# Side-chain chemistry at an antibody interface with a SmpA/OmlA domain protein

A surface that mixes exposed hydrocarbon with charged groups poses a chemical problem: a binder must cover the nonpolar parts without stripping water from charges it cannot compensate. The site studied here, on a lipoprotein SmpA/OmlA domain-containing protein from Bacteroidota, combined strands of mixed character with loops in which acidic and hydrophobic residues lay side by side. Binding was never measured, and all structures and outcomes described here were computed predictions.

Target sequence: MAKFLNSALLILTLYSCQTHQMFDKKKWAEVGDLMTFPKRKSMVDDLTKNIPLKGKSYQDIISLLGQPQHSLDSTMNIGYKIDEDYGNDIDPIYTQTLLLHFDKDSTVNSFEVKEWKK

Starting antibody Fv: VH: QVQLQQSGPRLVRPSQTLSLTCAISGDSISKDIVGWSWIRQSPSRGLEWLGRTFYEDKWSNDYAVSVKSRITVNPDTSRNQFTLQLNSVTPEDTALYYCARGEQIFGLPKPFFYYWGQGTLVTVSS VL: QSALTQPASVSGSPGQSITISCTGTSSDVGFLNYVSWYQQHPDKAPKVLLYEGRRRPSGVSSRFSGSKSGNTASLTISGLQAEDQADYHCSSFAFGVGVVFGGGTKLTVL

The two are predicted to dock like this:
Amino acid sequence: MAKFLNSALLILTLYSCQTHQMFDKKKWAEVGDLMTFPKRKSMVDDLTKNIPLKGKSYQDIISLLGQPQHSLDSTMNIGYKIDEDYGNDIDPIYTQTLLLHFDKDSTVNSFEVKEWKK
Amino acid sequence: QVQLQQSGPRLVRPSQTLSLTCAISGDSISKDIVGWSWIRQSPSRGLEWLGRTFYEDKWSNDYAVSVKSRITVNPDTSRNQFTLQLNSVTPEDTALYYCARGEQIFGLPKPFFYYWGQGTLVTVSS
Amino acid sequence: QSALTQPASVSGSPGQSITISCTGTSSDVGFLNYVSWYQQHPDKAPKVLLYEGRRRPSGVSSRFSGSKSGNTASLTISGLQAEDQADYHCSSFAFGVGVVFGGGTKLTVL
Repeated sequence: MAKFLNSALLILTLYSCQTHQMFDKKKWAEVGDLMTFPKRKSMVDDLTKNIPLKGKSYQDIISLLGQPQHSLDSTMNIGYKIDEDYGNDIDPIYTQTLLLHFDKDSTVNSFEVKEWKK
Repeated sequence: QVQLQQSGPRLVRPSQTLSLTCAISGDSISKDIVGWSWIRQSPSRGLEWLGRTFYEDKWSNDYAVSVKSRITVNPDTSRNQFTLQLNSVTPEDTALYYCARGEQIFGLPKPFFYYWGQGTLVTVSS
Repeated sequence: QSALTQPASVSGSPGQSITISCTGTSSDVGFLNYVSWYQQHPDKAPKVLLYEGRRRPSGVSSRFSGSKSGNTASLTISGLQAEDQADYHCSSFAFGVGVVFGGGTKLTVL
């Protein structure tokens, strides 16, 4: 019984490590070279599917996700950089961003993960 | 090669509207991931971002709080250019005005301006 | 009024290294993940040296490097040359404000 449960848990963790990882606040906050965030892509699905982001306050979001990489004054939106590639260009050729949209009460109204490709 | 060419009057009387144009070559004004800004420079305030226009499913604007009530930045897609209008000017608006291409992603600005116009010194006086 | 504070002036001799600081006046500004740096010679538009904190456009000398610690970003110019004499500006953004610039730093090469 214990060996079977341990084997099943190990299989699930190995599968998750290749495509999806559970959200981890410390790994989310890790900063790589050139202001990259090397761990965010693997855990953004877990974050958006399994952690209730809608309804959280701005302060709760900062406590959970740290400082945003993008903000707007007029639309009450913030962005967390997930992935970015410049290739050999001044301008990026690929971006992936978690967007959080706040209502007037400074609580998350909606969120989405958006990609842009050149 | 992307180039920004400015035009417009260099002398404006107080209470009138300051109007400048920035013509774009080498990029489309509707290009993804960019936005089109006006930035001014004076000895008293240094470099000051005024506002931008950008395309993200539709044309939108962001304006600095200090000028928000008086500023309009408009795209002109048919001429591949954008304009600045600053209403009700005073001598405090005397500055060297630049247009610049900024970056944005999904409407979120980045503080990165690689391409600048040549600058236009606008004097506001009687 | 600037949300980013720079020293008004710095000086150095040819061949030396100098550092120009850019400090956020609030934690939100200082903790944003990237700052841009511009060089401006007299009667010229600003020219970007660094963006995304440390990324250098093609054609910018590797003598220009960037770093960040806490609320302070730094531009370091190694092997100082006479043509480095210019004004230097940092830029970031502040939540609720938009794009902001530092007050600028005049570098004199002695």

Residues were numbered sequentially along each chain, without an antibody numbering scheme. Each mutant was made from, and compared with, the working design, meaning the best design up to that point.

## 1. Light-chain Arg54 to His

Light-chain Arg54, in CDR-L2, formed a salt bridge with target Asp33. Against the working design, the His mutant was predicted to tie on binding, and it was not kept. Histidine hydrogen-bonded to the backbone of target Leu34 and lay against Leu34 and Met35, which may have offset the lost ion pair.

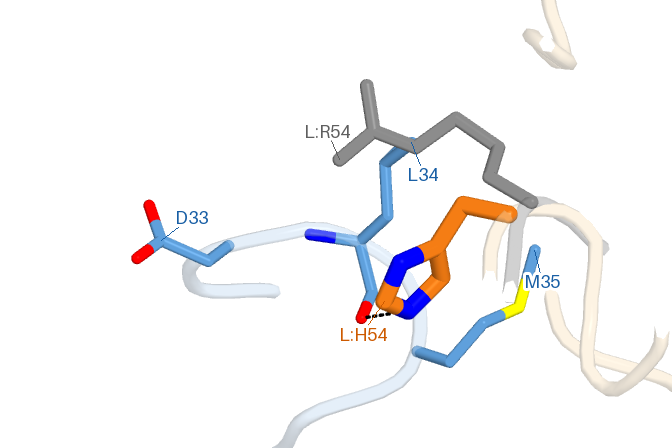
Light-chain Arg54 (gray) to His (orange), with target Asp33, Leu34 and Met35 in blue. Dashes in these pictures mark polar contacts in a single prediction; a bond that most other predictions lack is treated as absent in the text.

## 2. Heavy-chain Arg52 to Trp

Heavy-chain Arg52, in CDR-H2, only grazed target Leu72. The computed consequence of tryptophan for complex formation was negligible, and arginine stayed. The indole found no stable contact with the target, so its extra surface probably went unused.

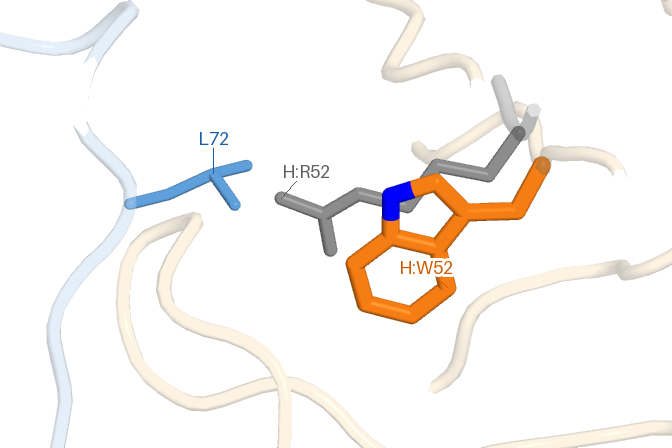
Heavy-chain Arg52 to Trp, with target Leu72.

## 3. Heavy-chain Leu108 to Phe

Heavy-chain Leu108, in CDR-H3, rested on target His70, Ser71 and Leu72. With phenylalanine, predicted binding was far better, and this mutant became the working design. The ring kept those contacts and also reached target Asn77, Ile78, Gly79 and Leu99. Because glycine has no side chain, Gly79 plausibly left a hollow on the strands that a broad, flat ring filled better than leucine.

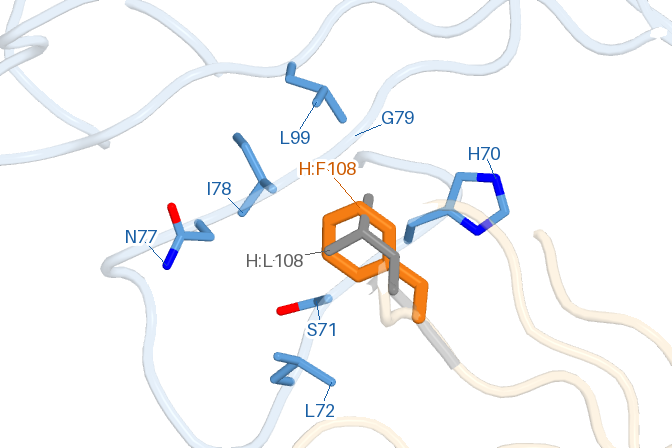
Heavy-chain Leu108 to Phe, with target His70 through Leu72, Asn77 through Gly79, and Leu99.

## 4. Heavy-chain Phe112 to Arg

Heavy-chain Phe112, in CDR-H3, lay against target Ile90. The Arg mutant was predicted to lose heavily to the working design and was discarded. Arginine still touched Ile90 and hydrogen-bonded to its backbone, but light-chain Tyr51 lost both its packing and its hydrogen bond there. A charge probably disturbed the aromatic cluster around this isoleucine, outweighing contacts gained elsewhere.

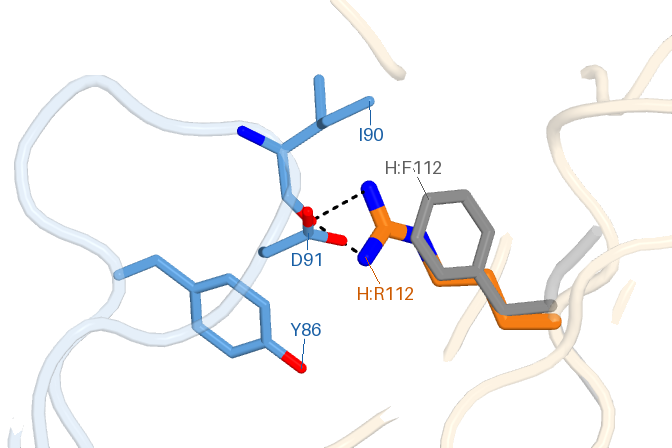
Heavy-chain Phe112 to Arg, with target Tyr86, Ile90 and Asp91.

## 5. Heavy-chain Tyr114 to Glu

Heavy-chain Tyr114, in CDR-H3, also contacted target Ile90. The modelled effect of glutamate on complex formation was a large loss, so tyrosine was retained. Glutamate still reached Ile90 but placed its carboxylate near target Asp91. Charge repulsion and poorer nonpolar cover were the likely costs.

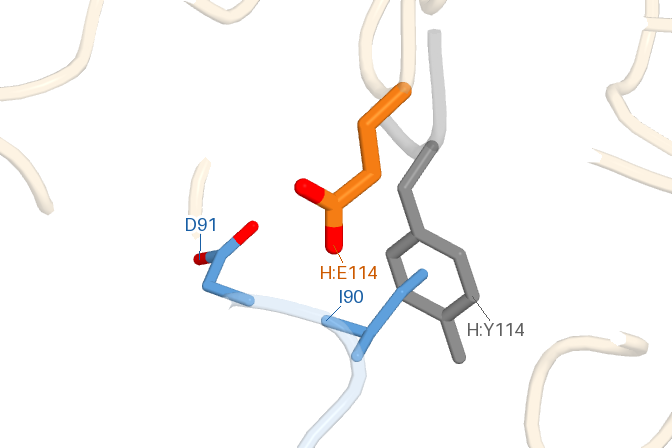
Heavy-chain Tyr114 to Glu, with target Ile90 and Asp91.

## 6. Heavy-chain Phe108 to Gly

Heavy-chain Phe108 spanned the target patch that included His70, Gly79 and Leu99. With glycine, expected binding was far worse, and the ring was kept. Glycine merely skimmed target His70, Ser71 and Leu72, while heavy-chain Phe106 lost some packing and heavy-chain Glu56 lost its salt bridge to target Lys114. The progression from glycine through leucine to phenylalanine suggested that filling this space mattered, although added loop flexibility may also have hurt.

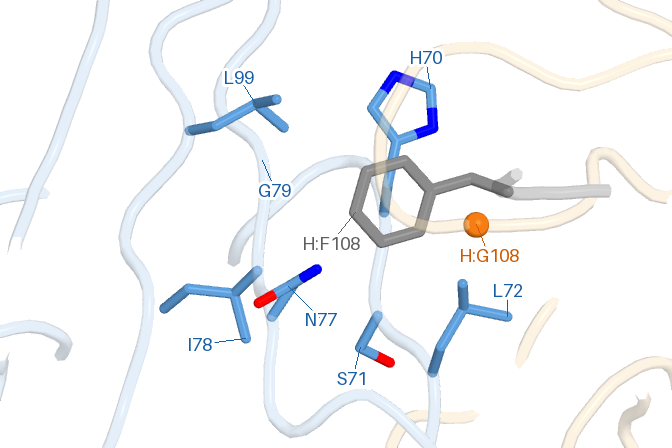
Heavy-chain Phe108 to Gly, with target His70 through Leu72, Asn77 through Gly79, and Leu99.

## 7. Heavy-chain Phe106 to Tyr

Heavy-chain Phe106, in CDR-H3, sat against target Thr97, Lys114, Glu115 and Trp116. The Tyr mutant lost to the working design on predicted binding and was dropped. Tyrosine hydrogen-bonded to the backbone of target Glu115 and reached Leu99, but left Trp116, and the heavy-chain Glu56 salt bridge disappeared. Accommodating the hydroxyl may have shifted the ring from its better position.

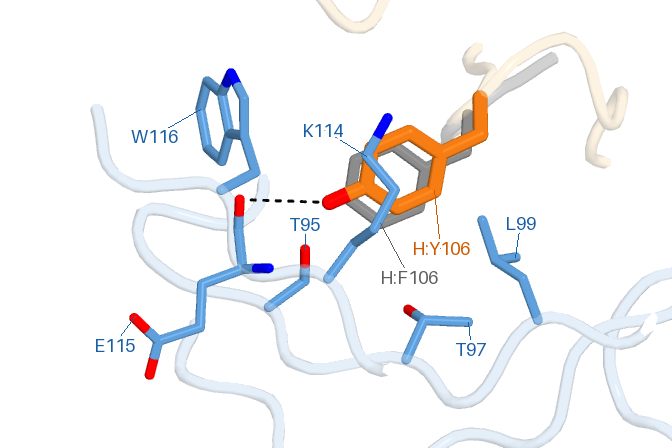
Heavy-chain Phe106 to Tyr, with target Thr97, Leu99, Lys114, Glu115 and Trp116.

## 8. Light-chain Phe95 to Leu

Light-chain Phe95, in CDR-L3, leaned on target Ser71. Leucine made no appreciable difference to modelled complex formation and was not adopted. It scarcely reached the serine, implying that the aromatic contact had contributed little.

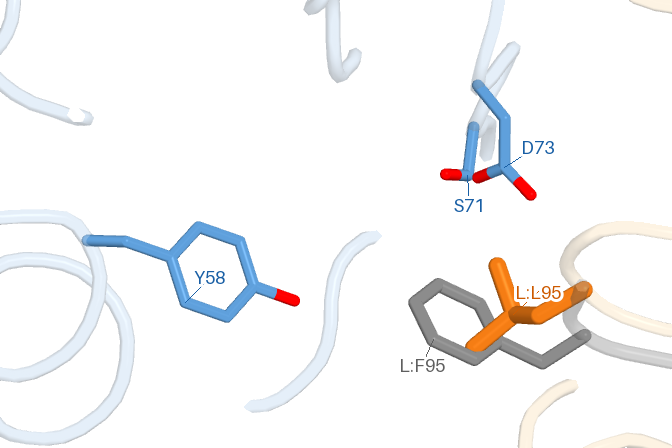
Light-chain Phe95 to Leu, with target Tyr58, Ser71 and Asp73.

## 9. Light-chain Phe93 to His

Light-chain Phe93, in the same loop, also met target Ser71. With histidine, predicted binding was essentially unaffected, and the working design stood. The smaller, more polar ring only brushed Ser71, again suggesting that close light-chain packing on this serine was dispensable.

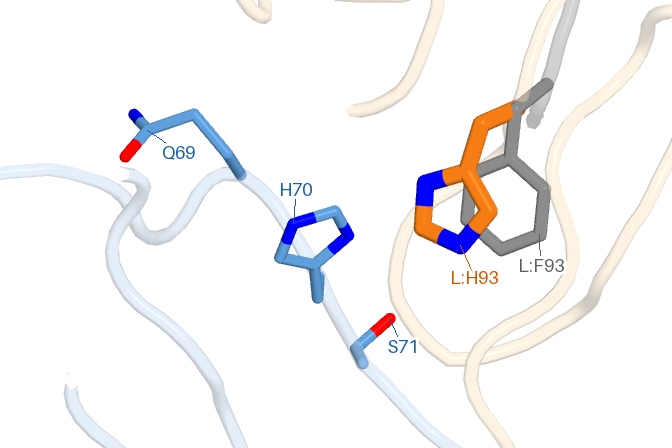
Light-chain Phe93 to His, with target Gln69, His70 and Ser71.

## 10. Heavy-chain Tyr114 to Trp

This mutation enlarged the heavy-chain Tyr114 ring that bordered target Ile90. The mutant was predicted to lose on binding and was set aside. Tryptophan maintained the contact, but light-chain Tyr51 lost its hydrogen bond to the Ile90 backbone, and light-chain Pro57 no longer touched that residue. Together with the glutamate result, this suggested a need for an uncharged ring small enough to leave its neighbours undisturbed.

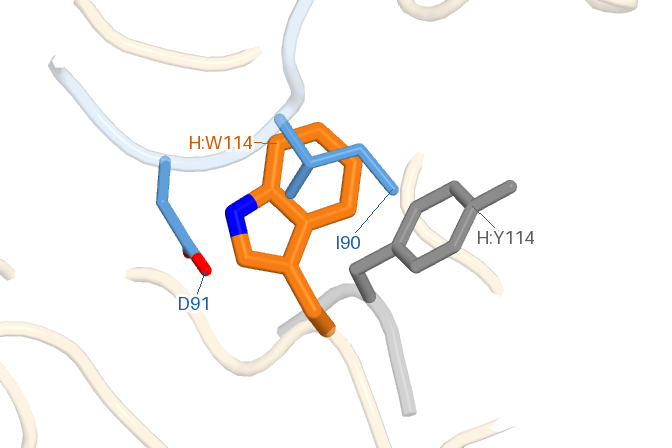
Heavy-chain Tyr114 to Trp, with target Ile90 and Asp91.

## 11. Heavy-chain Ile33 to Asp

Heavy-chain Ile33, in CDR-H1, nestled against target Pro92 and Trp116. The computed consequence of aspartate was a large loss, and it was rejected. The mutant could not be placed reliably on the target, so its contacts were unknown. A carboxylate would plausibly be costly against these nonpolar rings, particularly with target Asp91 nearby.

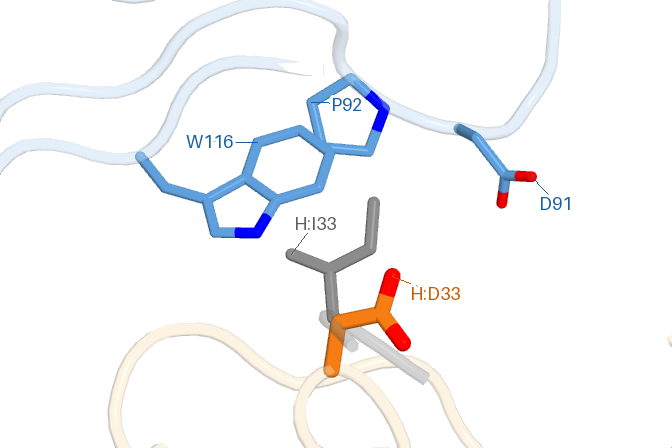
Heavy-chain Ile33 to Asp, with target Asp91, Pro92 and Trp116.

## 12. Light-chain Phe31 to Trp

Light-chain Phe31, in CDR-L1, covered target Gln67 and Pro68. With tryptophan, expected binding was about the same, so phenylalanine remained. The indole preserved both contacts, hydrogen-bonded to Gln67 and extended to target Ser71. The contacts did not explain why these additions brought no benefit.

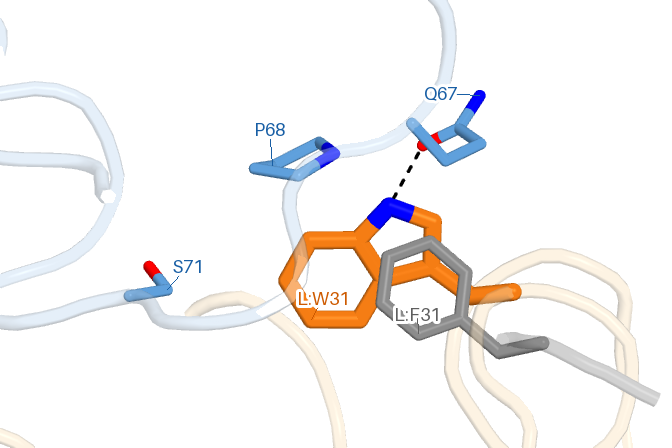
Light-chain Phe31 to Trp, with target Gln67, Pro68 and Ser71.

## 13. Heavy-chain Phe106 to Met

Here a flexible chain replaced the heavy-chain Phe106 ring that touched target Thr97, Lys114, Glu115 and Trp116. The mutant fell far behind the working design in predicted binding and was discarded. Methionine contacted only target Leu99 and Lys114. Like tyrosine, it gave up Trp116, supporting the inference that this surface suited the shape of an unsubstituted phenyl ring.

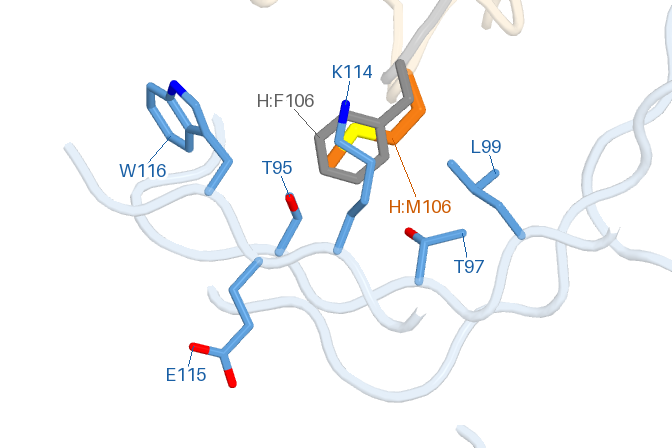
Heavy-chain Phe106 to Met, with target Thr97, Leu99, Lys114, Glu115 and Trp116.

## 14. Heavy-chain Glu103 to Pro

Heavy-chain Glu103, in CDR-H3, held its carboxylate near target Asp91. The modelled effect of proline on complex formation was a gain, and this mutant became the working design. Proline settled against target Pro92, which heavy-chain Ile33 no longer touched, and among other shifts heavy-chain Asp57 gained a salt bridge to target Lys114. Relief of charge repulsion was a likely cause, although it could not be separated from new packing or a stiffer loop.

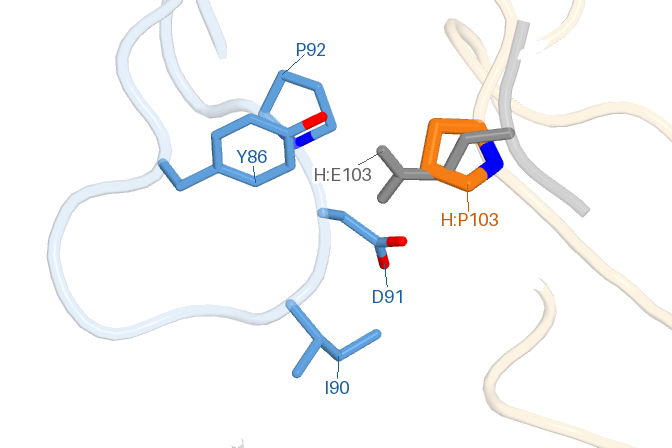
Heavy-chain Glu103 to Pro, with target Tyr86, Ile90, Asp91 and Pro92.

## 15. Light-chain Gly53 to Val

Light-chain Gly53, in CDR-L2, had no persistent contact with the target. With valine, predicted binding was far worse, and glycine was retained. Valine made no stable contact either, but heavy-chain Pro103 parted from target Pro92, light-chain Tyr34 left target Gln69, and light-chain Tyr51 lost a hydrogen bond to the backbone of target Asp89. The effect was presumably indirect, with the branched side chain perhaps distorting a loop that relied on glycine's small size or backbone freedom.

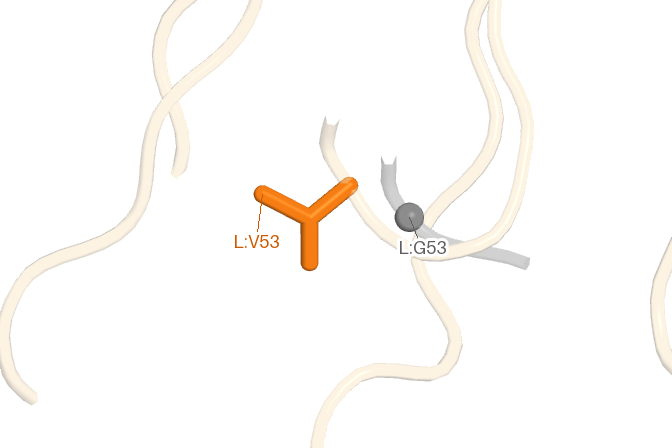
Light-chain Gly53 to Val, with no target residue close enough to be drawn.

## The final design and the preferences of the site

The best design carried heavy-chain Leu108 to Phe and heavy-chain Glu103 to Pro. It was predicted to bind far better than the starting antibody, with moderate confidence in the modelled interface.

Final design: VH: QVQLQQSGPRLVRPSQTLSLTCAISGDSISKDIVGWSWIRQSPSRGLEWLGRTFYEDKWSNDYAVSVKSRITVNPDTSRNQFTLQLNSVTPEDTALYYCARGPQIFGFPKPFFYYWGQGTLVTVSS VL: QSALTQPASVSGSPGQSITISCTGTSSDVGFLNYVSWYQQHPDKAPKVLLYEGRRRPSGVSSRFSGSKSGNTASLTISGLQAEDQADYHCSSFAFGVGVVFGGGTKLTVL

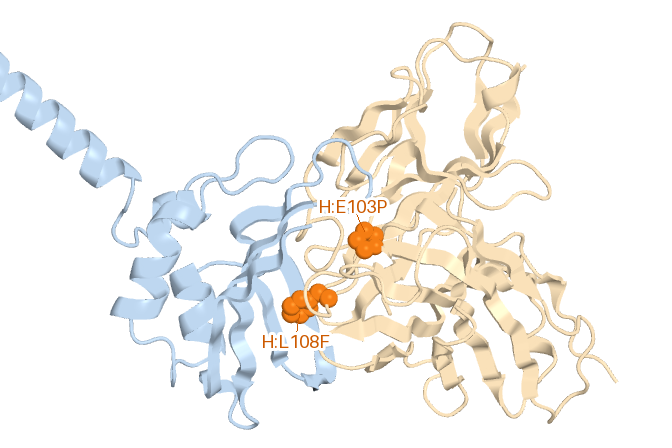
The final complex, with the target pale blue, the antibody pale orange and the side chains that differ from the start as orange spheres.

The predictions favored an interface carried by closely fitted rings in CDR-H3. On the heavy chain, phenylalanine was preferred at 108, over target Gly79 and Leu99, and at 106, beside target Trp116. Heavy-chain Phe112 and Tyr114 suited target Ile90, while nonpolar heavy-chain Ile33 and Pro103 suited the region around target Pro92 and Trp116. Salt bridges to target Glu84, Asp91 and Lys114 accompanied this packing, though their importance was not tested directly. Light-chain positions 31, 54, 93 and 95 and heavy-chain position 52 each tolerated the one substitution tried.

The predictions disfavored acidic side chains near target Asp91, arginine in place of heavy-chain Phe112, a smaller residue at heavy-chain 108 and a bulkier ring at heavy-chain 114. They also argued against tyrosine or methionine at heavy-chain 106, and for preserving light-chain Gly53 even though it made no steady contact with the target.